Interviewer: How does a nanobody grip a largely helical surface where charged side chains sit among hydrophobic ones? That is the problem posed by this site on a Sel1 repeat family protein from Bradyrhizobium sp. STM 3809.

The target: MRRRSKIAVAVVAFVFGAATADARPRGDGWAAFARGDYLRAAALLAPIAHRGDPRAMTALGYMYGHGFGVPQSYESAVELYIAAAESGEPAAQYLLGLSYDKGHGVGQDDVLAYKWLSLAAAAAPGHQREPYLRIRDAVAFKMSPDEVVEGQRLALEWRRGQSSRAKLIAPEAGL

The starting nanobody: DVQLVESGGGLVQPGGSLRLSCAASESTLRLYLMAWYRQGPGEQRELVAVIYSAGNTYYADSVKGRFTISRDNAKNMVYLLMSNLRPEDTAVYYCNRNWGGPWGQGTQVTVSS

Co-folded model of the target and the binder:
Amino acid sequence: MRRRSKIAVAVVAFVFGAATADARPRGDGWAAFARGDYLRAAALLAPIAHRGDPRAMTALGYMYGHGFGVPQSYESAVELYIAAAESGEPAAQYLLGLSYDKGHGVGQDDVLAYKWLSLAAAAAPGHQREPYLRIRDAVAFKMSPDEVVEGQRLALEWRRGQSSRAKLIAPEAGL
Amino acid sequence: DVQLVESGGGLVQPGGSLRLSCAASESTLRLYLMAWYRQGPGEQRELVAVIYSAGNTYYADSVKGRFTISRDNAKNMVYLLMSNLRPEDTAVYYCNRNWGGPWGQGTQVTVSS
Repeated sequence: MRRRSKIAVAVVAFVFGAATADARPRGDGWAAFARGDYLRAAALLAPIAHRGDPRAMTALGYMYGHGFGVPQSYESAVELYIAAAESGEPAAQYLLGLSYDKGHGVGQDDVLAYKWLSLAAAAAPGHQREPYLRIRDAVAFKMSPDEVVEGQRLALEWRRGQSSRAKLIAPEAGL
Repeated sequence: DVQLVESGGGLVQPGGSLRLSCAASESTLRLYLMAWYRQGPGEQRELVAVIYSAGNTYYADSVKGRFTISRDNAKNMVYLLMSNLRPEDTAVYYCNRNWGGPWGQGTQVTVSS
């Protein structure tokens, strides 16, 4: 019998927010994801993720990171998180930050964890900001002042590049 | 900052084969999900194939069984082997690590009967 705690379902809803409702083009895949039917969710969301949907990339990455409906792979999770995070998706930036903090699929790196968690918090909708800041600050507690300054610099640099990149992308790139 | 250069396109008869190449300018390709896309005349750009660093793949239904994506992380190369080509495969083909990144010039594939 499948065993899934209500805590795991609540975490999925918290991280993915409205994306687990029916705000997405393919409601069946998101409905399956929200209820923990991960085999079906992976099958339905993978084509959407591979066509460039940042939230579907993040959800598929989350499923790889836990082995939900797919064989577990931190490396595949991080590759999806990077793609979604570079497009500005806050949930993916958060999960990528955690991946650097834990060394899951990437080498452990507090500076890159801080960078991505800061970007996630800055972009987070509504109630997601405070939890992201708490995790960023927990990572910062392990860091030297110089490392924190470098993480802040990298986040600002990425943000400036996003503005320039958005100008290059917006005409016909499919944003 | 990674730049991607596509090559290997050309004119081919139906049923023919081509191998496209994608060269990355920098050495960090192994952290990226890589893909081939195509854009036919008057059409939107569409996904053709995806490859993860570990080698797992995904194909659009229209090319499944005819196209093979591969990568060489040590050489920072991605490839698309296209077999049994059809006129509807005529397009500019692009390599990219995400939908939102800067696109290269692409490489033209023309399949004429």

Designer: It has to cover hydrophobic surface while giving buried polar groups partners. All structures and outcomes here are computed predictions, untested by experiment. Numbering runs sequentially along each chain, without an antibody scheme.

Interviewer: In the binder, CDR1's Tyr32 rests against target Ile82, and CDR3's Gly100 grazes target Ile169. Will Y32Q/G100H let the binder engage the target more strongly?

Designer: Yes, more strongly in the prediction, so this candidate becomes the parent for further changes. Gln32 only brushes target Glu79, but His100 hydrogen-bonds to the backbone of target Ala83 and meets its neighbours Glu86 and Ser87. The pose shifts: binder Leu31 and Ser53 gain contacts with target Glu79, and binder Tyr52 reaches target Tyr64. That reseating may explain the gain, though neither change is isolated.

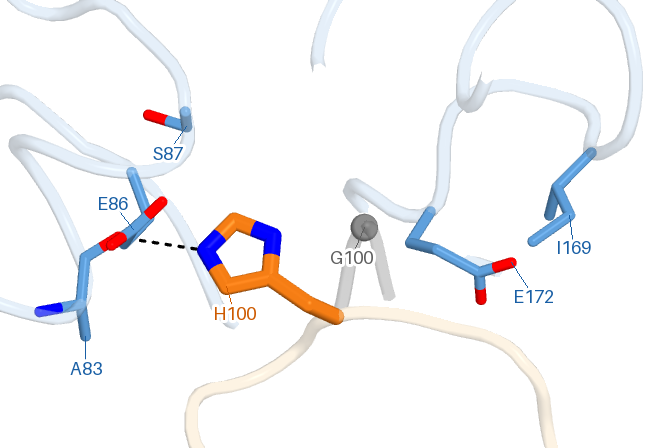
G100H near target Ala83, Glu86, Ser87 and Ile169, with the old residue gray, the new orange and the target's residues blue. Only one of the repeated predictions is pictured each time, with dashes for its possible hydrogen bonds; the discussion ignores those that don't recur across predictions.

Interviewer: Binder Tyr52, in CDR2, hydrogen-bonds to target His50 and touches target Tyr64, Ser76 and Leu80. CDR3's Asn98 meets target Ala83. Tell me what Y52A/N98T does to affinity.

Designer: It lowers predicted affinity sharply, and no reliable pose emerges. Alanine can replace neither the tyrosine's broad ring nor its hydroxyl, which is the likely cause, although Thr98 may contribute.

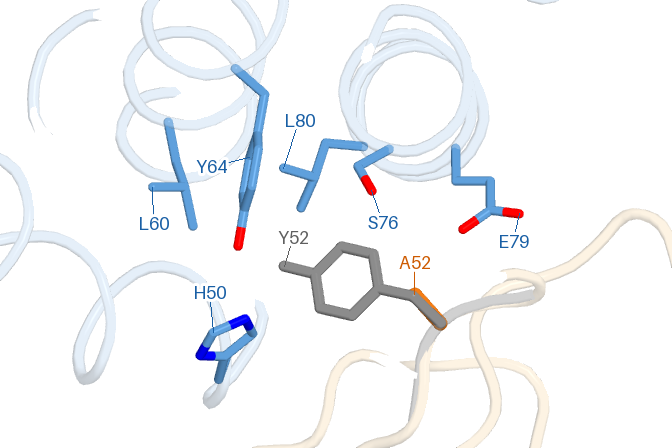
Y52A laid onto the parent's pose, near target His50, Tyr64, Ser76 and Leu80.

Interviewer: CDR2's Tyr58 lies against target Pro47 and His50, while CDR3's Pro102 has no lasting contact. Is binding worse or better with Y58R/P102G?

Designer: Far worse, as modelled. The binder adopts a different pose, with Arg58 against target Leu168 and hydrogen-bonded to the backbone of target Ala170. Gly102 finds no steady partner. Aromatic rings sit well against proline and histidine, so losing this one may unseat the binder.

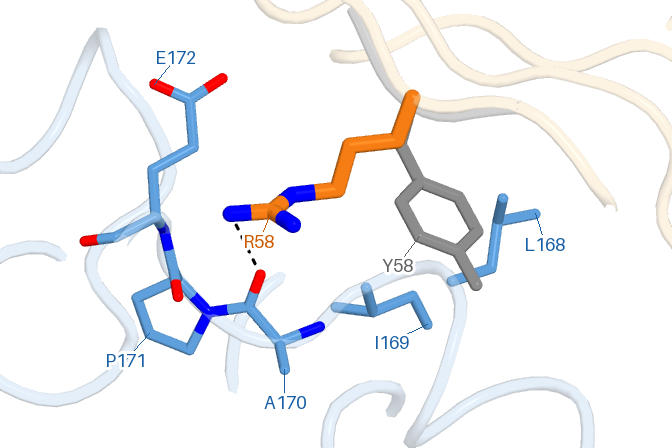
Y58R near target Leu168, Ile169 and Ala170, with the parent laid onto the new pose.

Interviewer: Beside binder Pro102, Gly101 skims target Ile169. True or false: G101A/P102I would outperform the parent in binding.

Designer: False, it is predicted to underperform. Ala101 grazes target Leu168, Ile102 stays unengaged, and the pose shifts. Some contacts appear, but binder Trp99 leaves target Met57, and binder His100 loses its bond to target Ala83. Glycine and proline strongly influence backbone shape, so CDR3 may be presented differently.

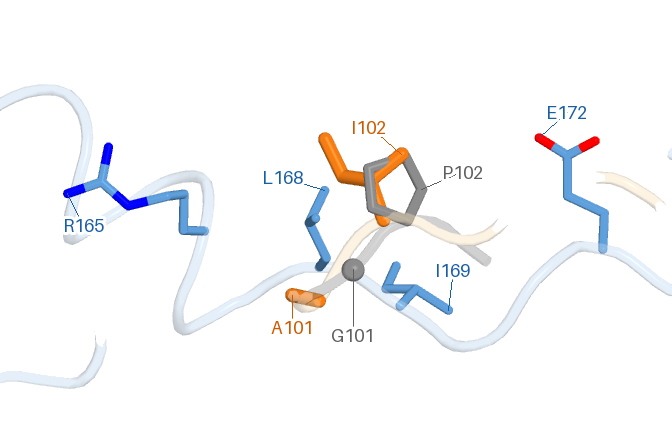
G101A/P102I near target Arg165, Leu168, Ile169 and Glu172.

Interviewer: CDR1's Arg30 just reaches target Glu75, and CDR2's Asn56 hydrogen-bonds to target Tyr64. Will R30E/N56P let the binder engage more strongly?

Designer: No, less strongly, by prediction. Glu30 has no stable contact, and Pro56 merely brushes target Ser76. Binder Leu31 and Ser53 each lose a contact with target Glu79, though other residues gain some there. Proline cannot supply asparagine's hydrogen bond, and a negative charge near target Glu75 could also be unfavorable.

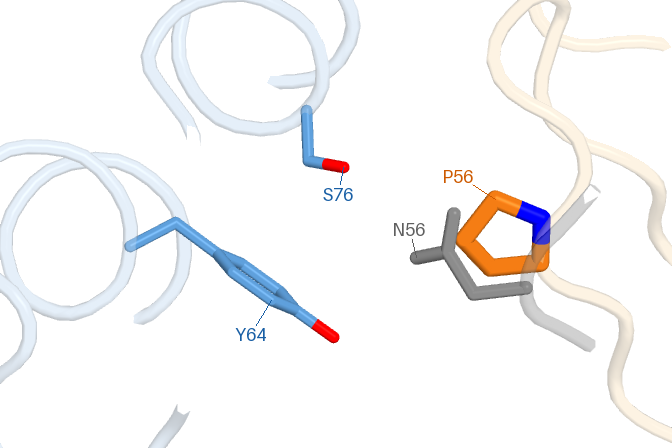
N56P beside target Tyr64 and Ser76.

Interviewer: With the parent's Arg30 still near target Glu75 and its Asn56 bonded to target Tyr64, tell me what R30L/N56S does to affinity.

Designer: It lowers computed affinity greatly. Neither new residue holds a contact, and the shifted pose separates binder Tyr52 from target Tyr64 and binder Leu31 from target Glu79. No negative charge is added this time, so losing the asparagine's bond or the arginine's charge better fits both candidates.

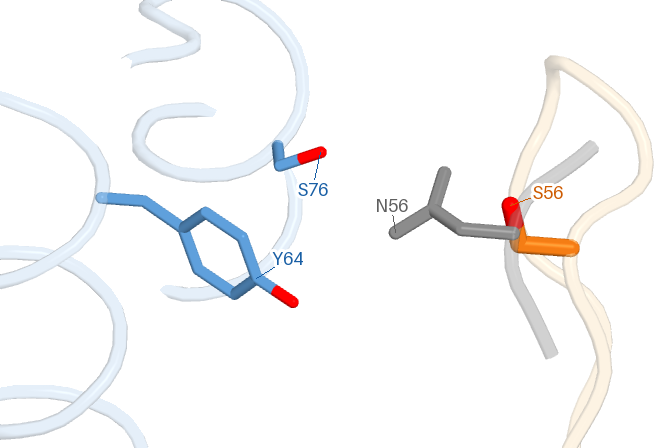
N56S beside target Tyr64 and Ser76.

Interviewer: CDR1's Leu33 sits against target Glu79 and Leu80. Binder His100 contacts target Ala83, Glu86 and Ser87. Is binding worse or better with L33A/H100G?

Designer: Much worse, the prediction says. Ala33 makes only a backbone hydrogen bond to target Glu79, and Gly100 grazes target Ala173. As the pose shifts, binder Tyr52 loses its packing against target His50. Alanine is probably too short to cover the target's leucine, though the glycine may matter too.

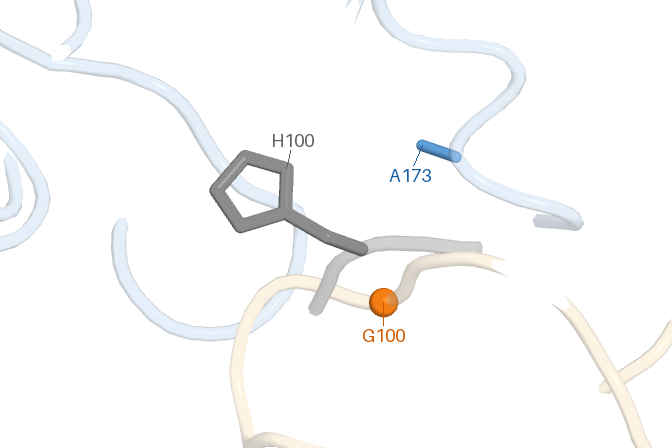
H100G near target Ala173, with the parent laid onto the new pose.

Interviewer: Binder Leu33 and Tyr52 both touch target Leu80, and the tyrosine bonds to target His50. True or false: L33F/Y52F would outperform the parent.

Designer: False, it is expected to underperform badly, with no dependable pose. Phenylalanine keeps the ring at 52 but lacks the hydroxyl, and at 33 it adds rigid bulk. A lost hydrogen bond, crowding or both could be responsible.

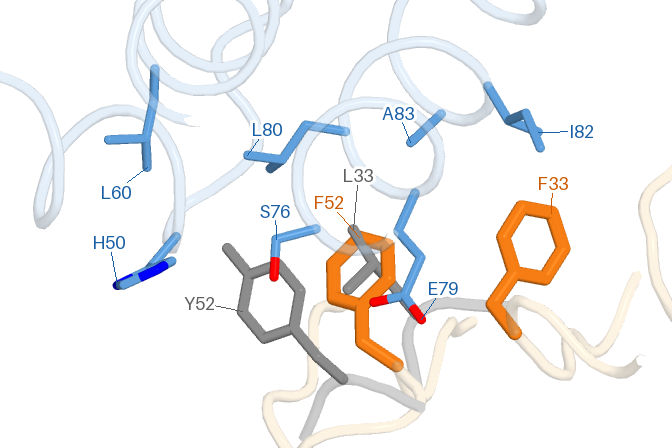
L33F/Y52F among target His50, Ser76, Glu79 and Leu80.

Interviewer: Binder Leu33 covers target Glu79 and Leu80, while binder Gly101 hardly reaches target Ile169. Will L33S/G101H strengthen engagement?

Designer: No, predicted binding is far weaker, and the binder cannot be placed with confidence. Small, polar serine seems a poor partner for a hydrophobic patch, and histidine may not fit where glycine sits.

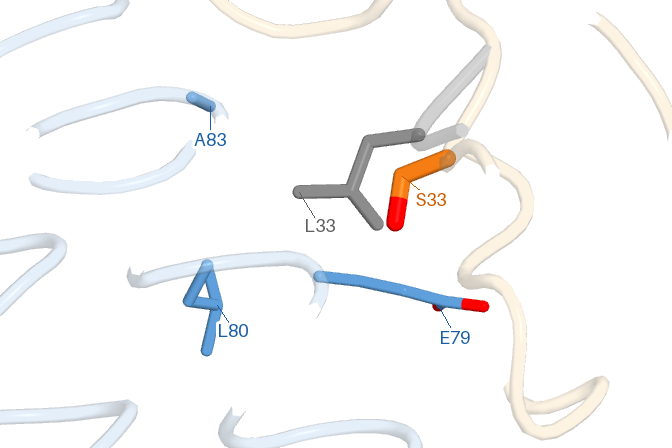
L33S laid onto the parent's pose, near target Glu79, Leu80 and Ala83.

Interviewer: CDR2's Ser53 hydrogen-bonds to target Glu79 through both backbone and side chain, and its neighbour Ala54 brushes target Glu75. Tell me what S53A/A54Y does to affinity.

Designer: It lowers modelled affinity steeply, leaving the pose uncertain. Alanine removes a hydroxyl well suited to a carboxylate, while tyrosine demands much more room. Either could disturb the loop's fit against the helix.

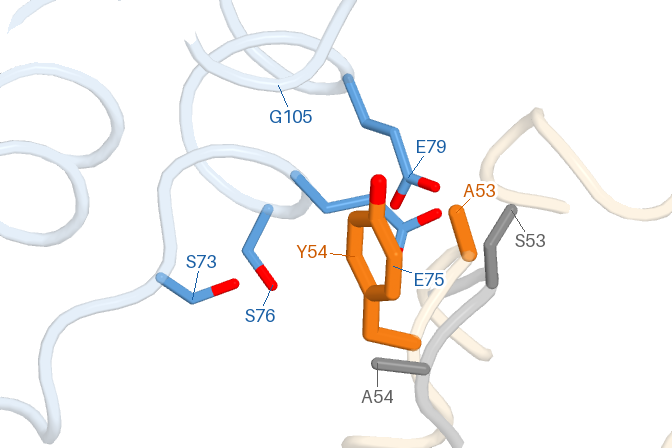
S53A/A54Y laid onto the parent's pose, near target Glu75, Ser76 and Glu79.

Interviewer: Take binder Leu33, on target Glu79 and Leu80, and binder His100, bonded to target Ala83. Is binding worse or better with L33I/H100A?

Designer: Better, as predicted, and this candidate becomes the parent. Ile33 keeps both partners, while Ala100 gives up the histidine's contacts and just grazes target Ile169. The contacts don't explain the gain. Isoleucine's branching may fit better, or alanine may suit the loop. The histidine's hydrogen bond appears dispensable here.

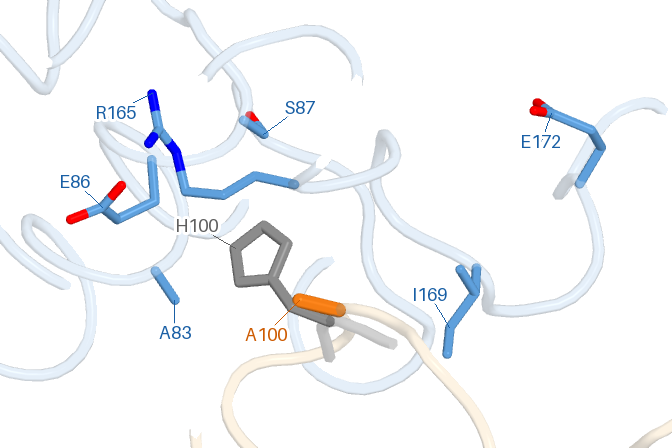
H100A near target Ala83, Glu86, Ser87 and Ile169.

Interviewer: Binder Ile33 now rests on target Glu79 and Leu80, and binder Tyr58 on target Pro47 and His50. True or false: I33G/Y58V would outperform this parent.

Designer: False, it is predicted to fall far short, without a credible pose. Glycine has no side chain and valine lacks the ring's reach, so two patches probably lose their cover together.

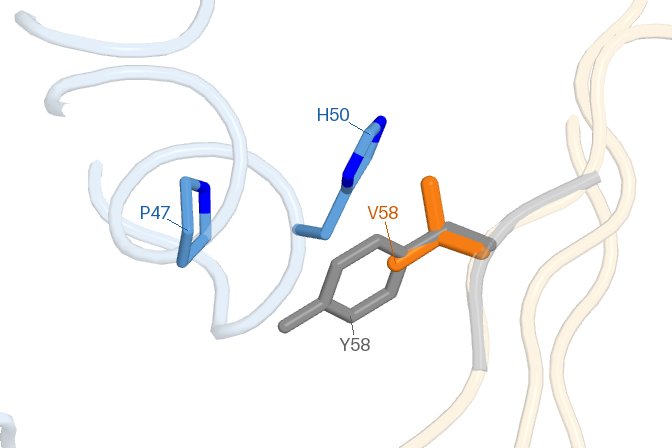
Y58V laid onto the parent's pose, beside target Pro47 and His50.

Interviewer: Binder Tyr52 spans target His50, Ser76 and Leu80, and binder Ser53 bonds to target Glu79. Will Y52R/S53T let the binder engage more strongly?

Designer: No, far less strongly, as computed, and no convincing pose appears. Arginine might seem suited to the nearby glutamates, but it probably cannot reproduce the ring's fit. Threonine keeps a hydroxyl, yet its extra methyl could disturb the bonding geometry.

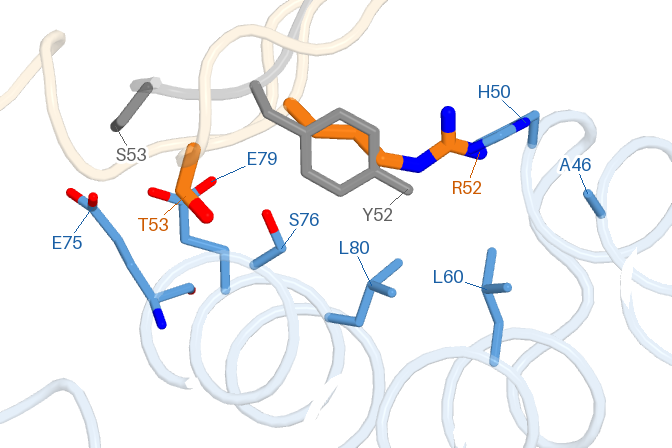
Y52R/S53T laid onto the parent's pose, near target His50, Ser76, Glu79 and Leu80.

Interviewer: Given binder Ile33 against target Glu79 and Leu80, and binder Tyr58 against target Pro47 and His50, tell me what I33E/Y58R does to affinity.

Designer: It lowers expected affinity severely, with no trustworthy pose. Both packing residues become charged and so costly to bury. In the parent's arrangement, Glu33 would also face target Glu79, which would presumably repel it.

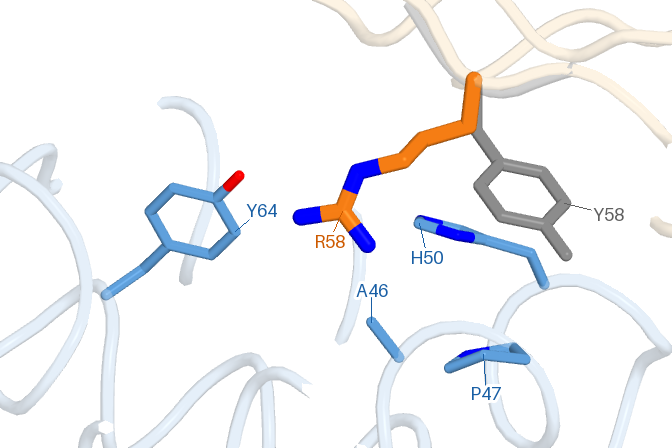
Y58R laid onto the parent's pose, near target Ala46, Pro47, His50 and Tyr64.

Interviewer: CDR3's Asn96 lightly touches target Ile169, and binder Tyr58 still covers target Pro47 and His50. Is binding worse or better with Y58S/N96Y?

Designer: Far worse in the prediction, with the placement unresolved. Tyr96 may crowd CDR3, but every candidate lacking Tyr58 fares poorly. That suggests its ring matters, although it is never changed alone.

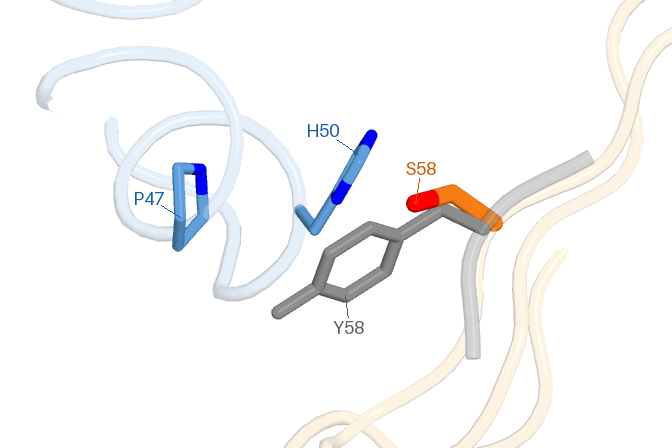
Y58S beside target Pro47 and His50.

Interviewer: Which design comes out best overall?

Designer: The parent that carries Y32Q/L33I/G100A relative to the start. Its predicted binding is far better than the starting nanobody's, and its interface is modelled with confidence.

Its sequence: DVQLVESGGGLVQPGGSLRLSCAASESTLRLQIMAWYRQGPGEQRELVAVIYSAGNTYYADSVKGRFTISRDNAKNMVYLLMSNLRPEDTAVYYCNRNWAGPWGQGTQVTVSS

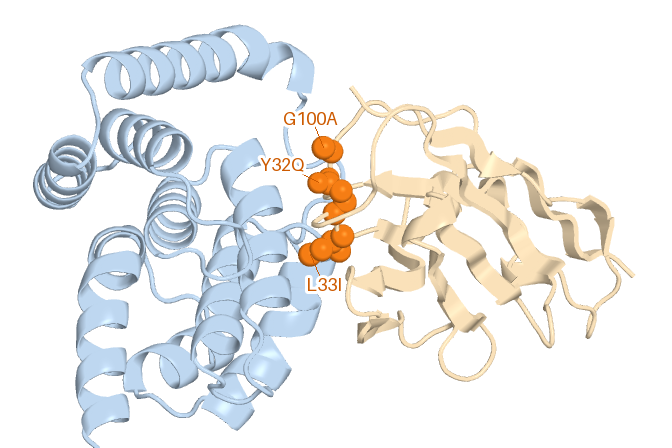
The whole final complex, with the target pale blue, the binder pale orange and the side chains of Y32Q/L33I/G100A as orange spheres.

Interviewer: What does this target want from a binder?

Designer: The predictions favor surrounding target His50, using the binder's hydrogen-bonding Tyr52, aromatic Tyr58 and Trp99, and aliphatic Leu47 and Val50. At target Glu79 and Leu80, they favor a medium, branched hydrophobic residue at binder position 33, with Leu31 alongside and Ser53's small hydroxyl bonding to the glutamate. Binder Asn98 meets target Ala83, while binder Trp99 and Trp103 reach target Ile169. Binder position 100 can be small.

Because the changes come in pairs, individual preferences remain inferences. Still, the predictions argue against replacing binder Tyr52, Ser53, Asn56 or Tyr58, adding bulk at binder positions 54, 96 or 101, or making position 33 tiny, polar, charged or aromatic.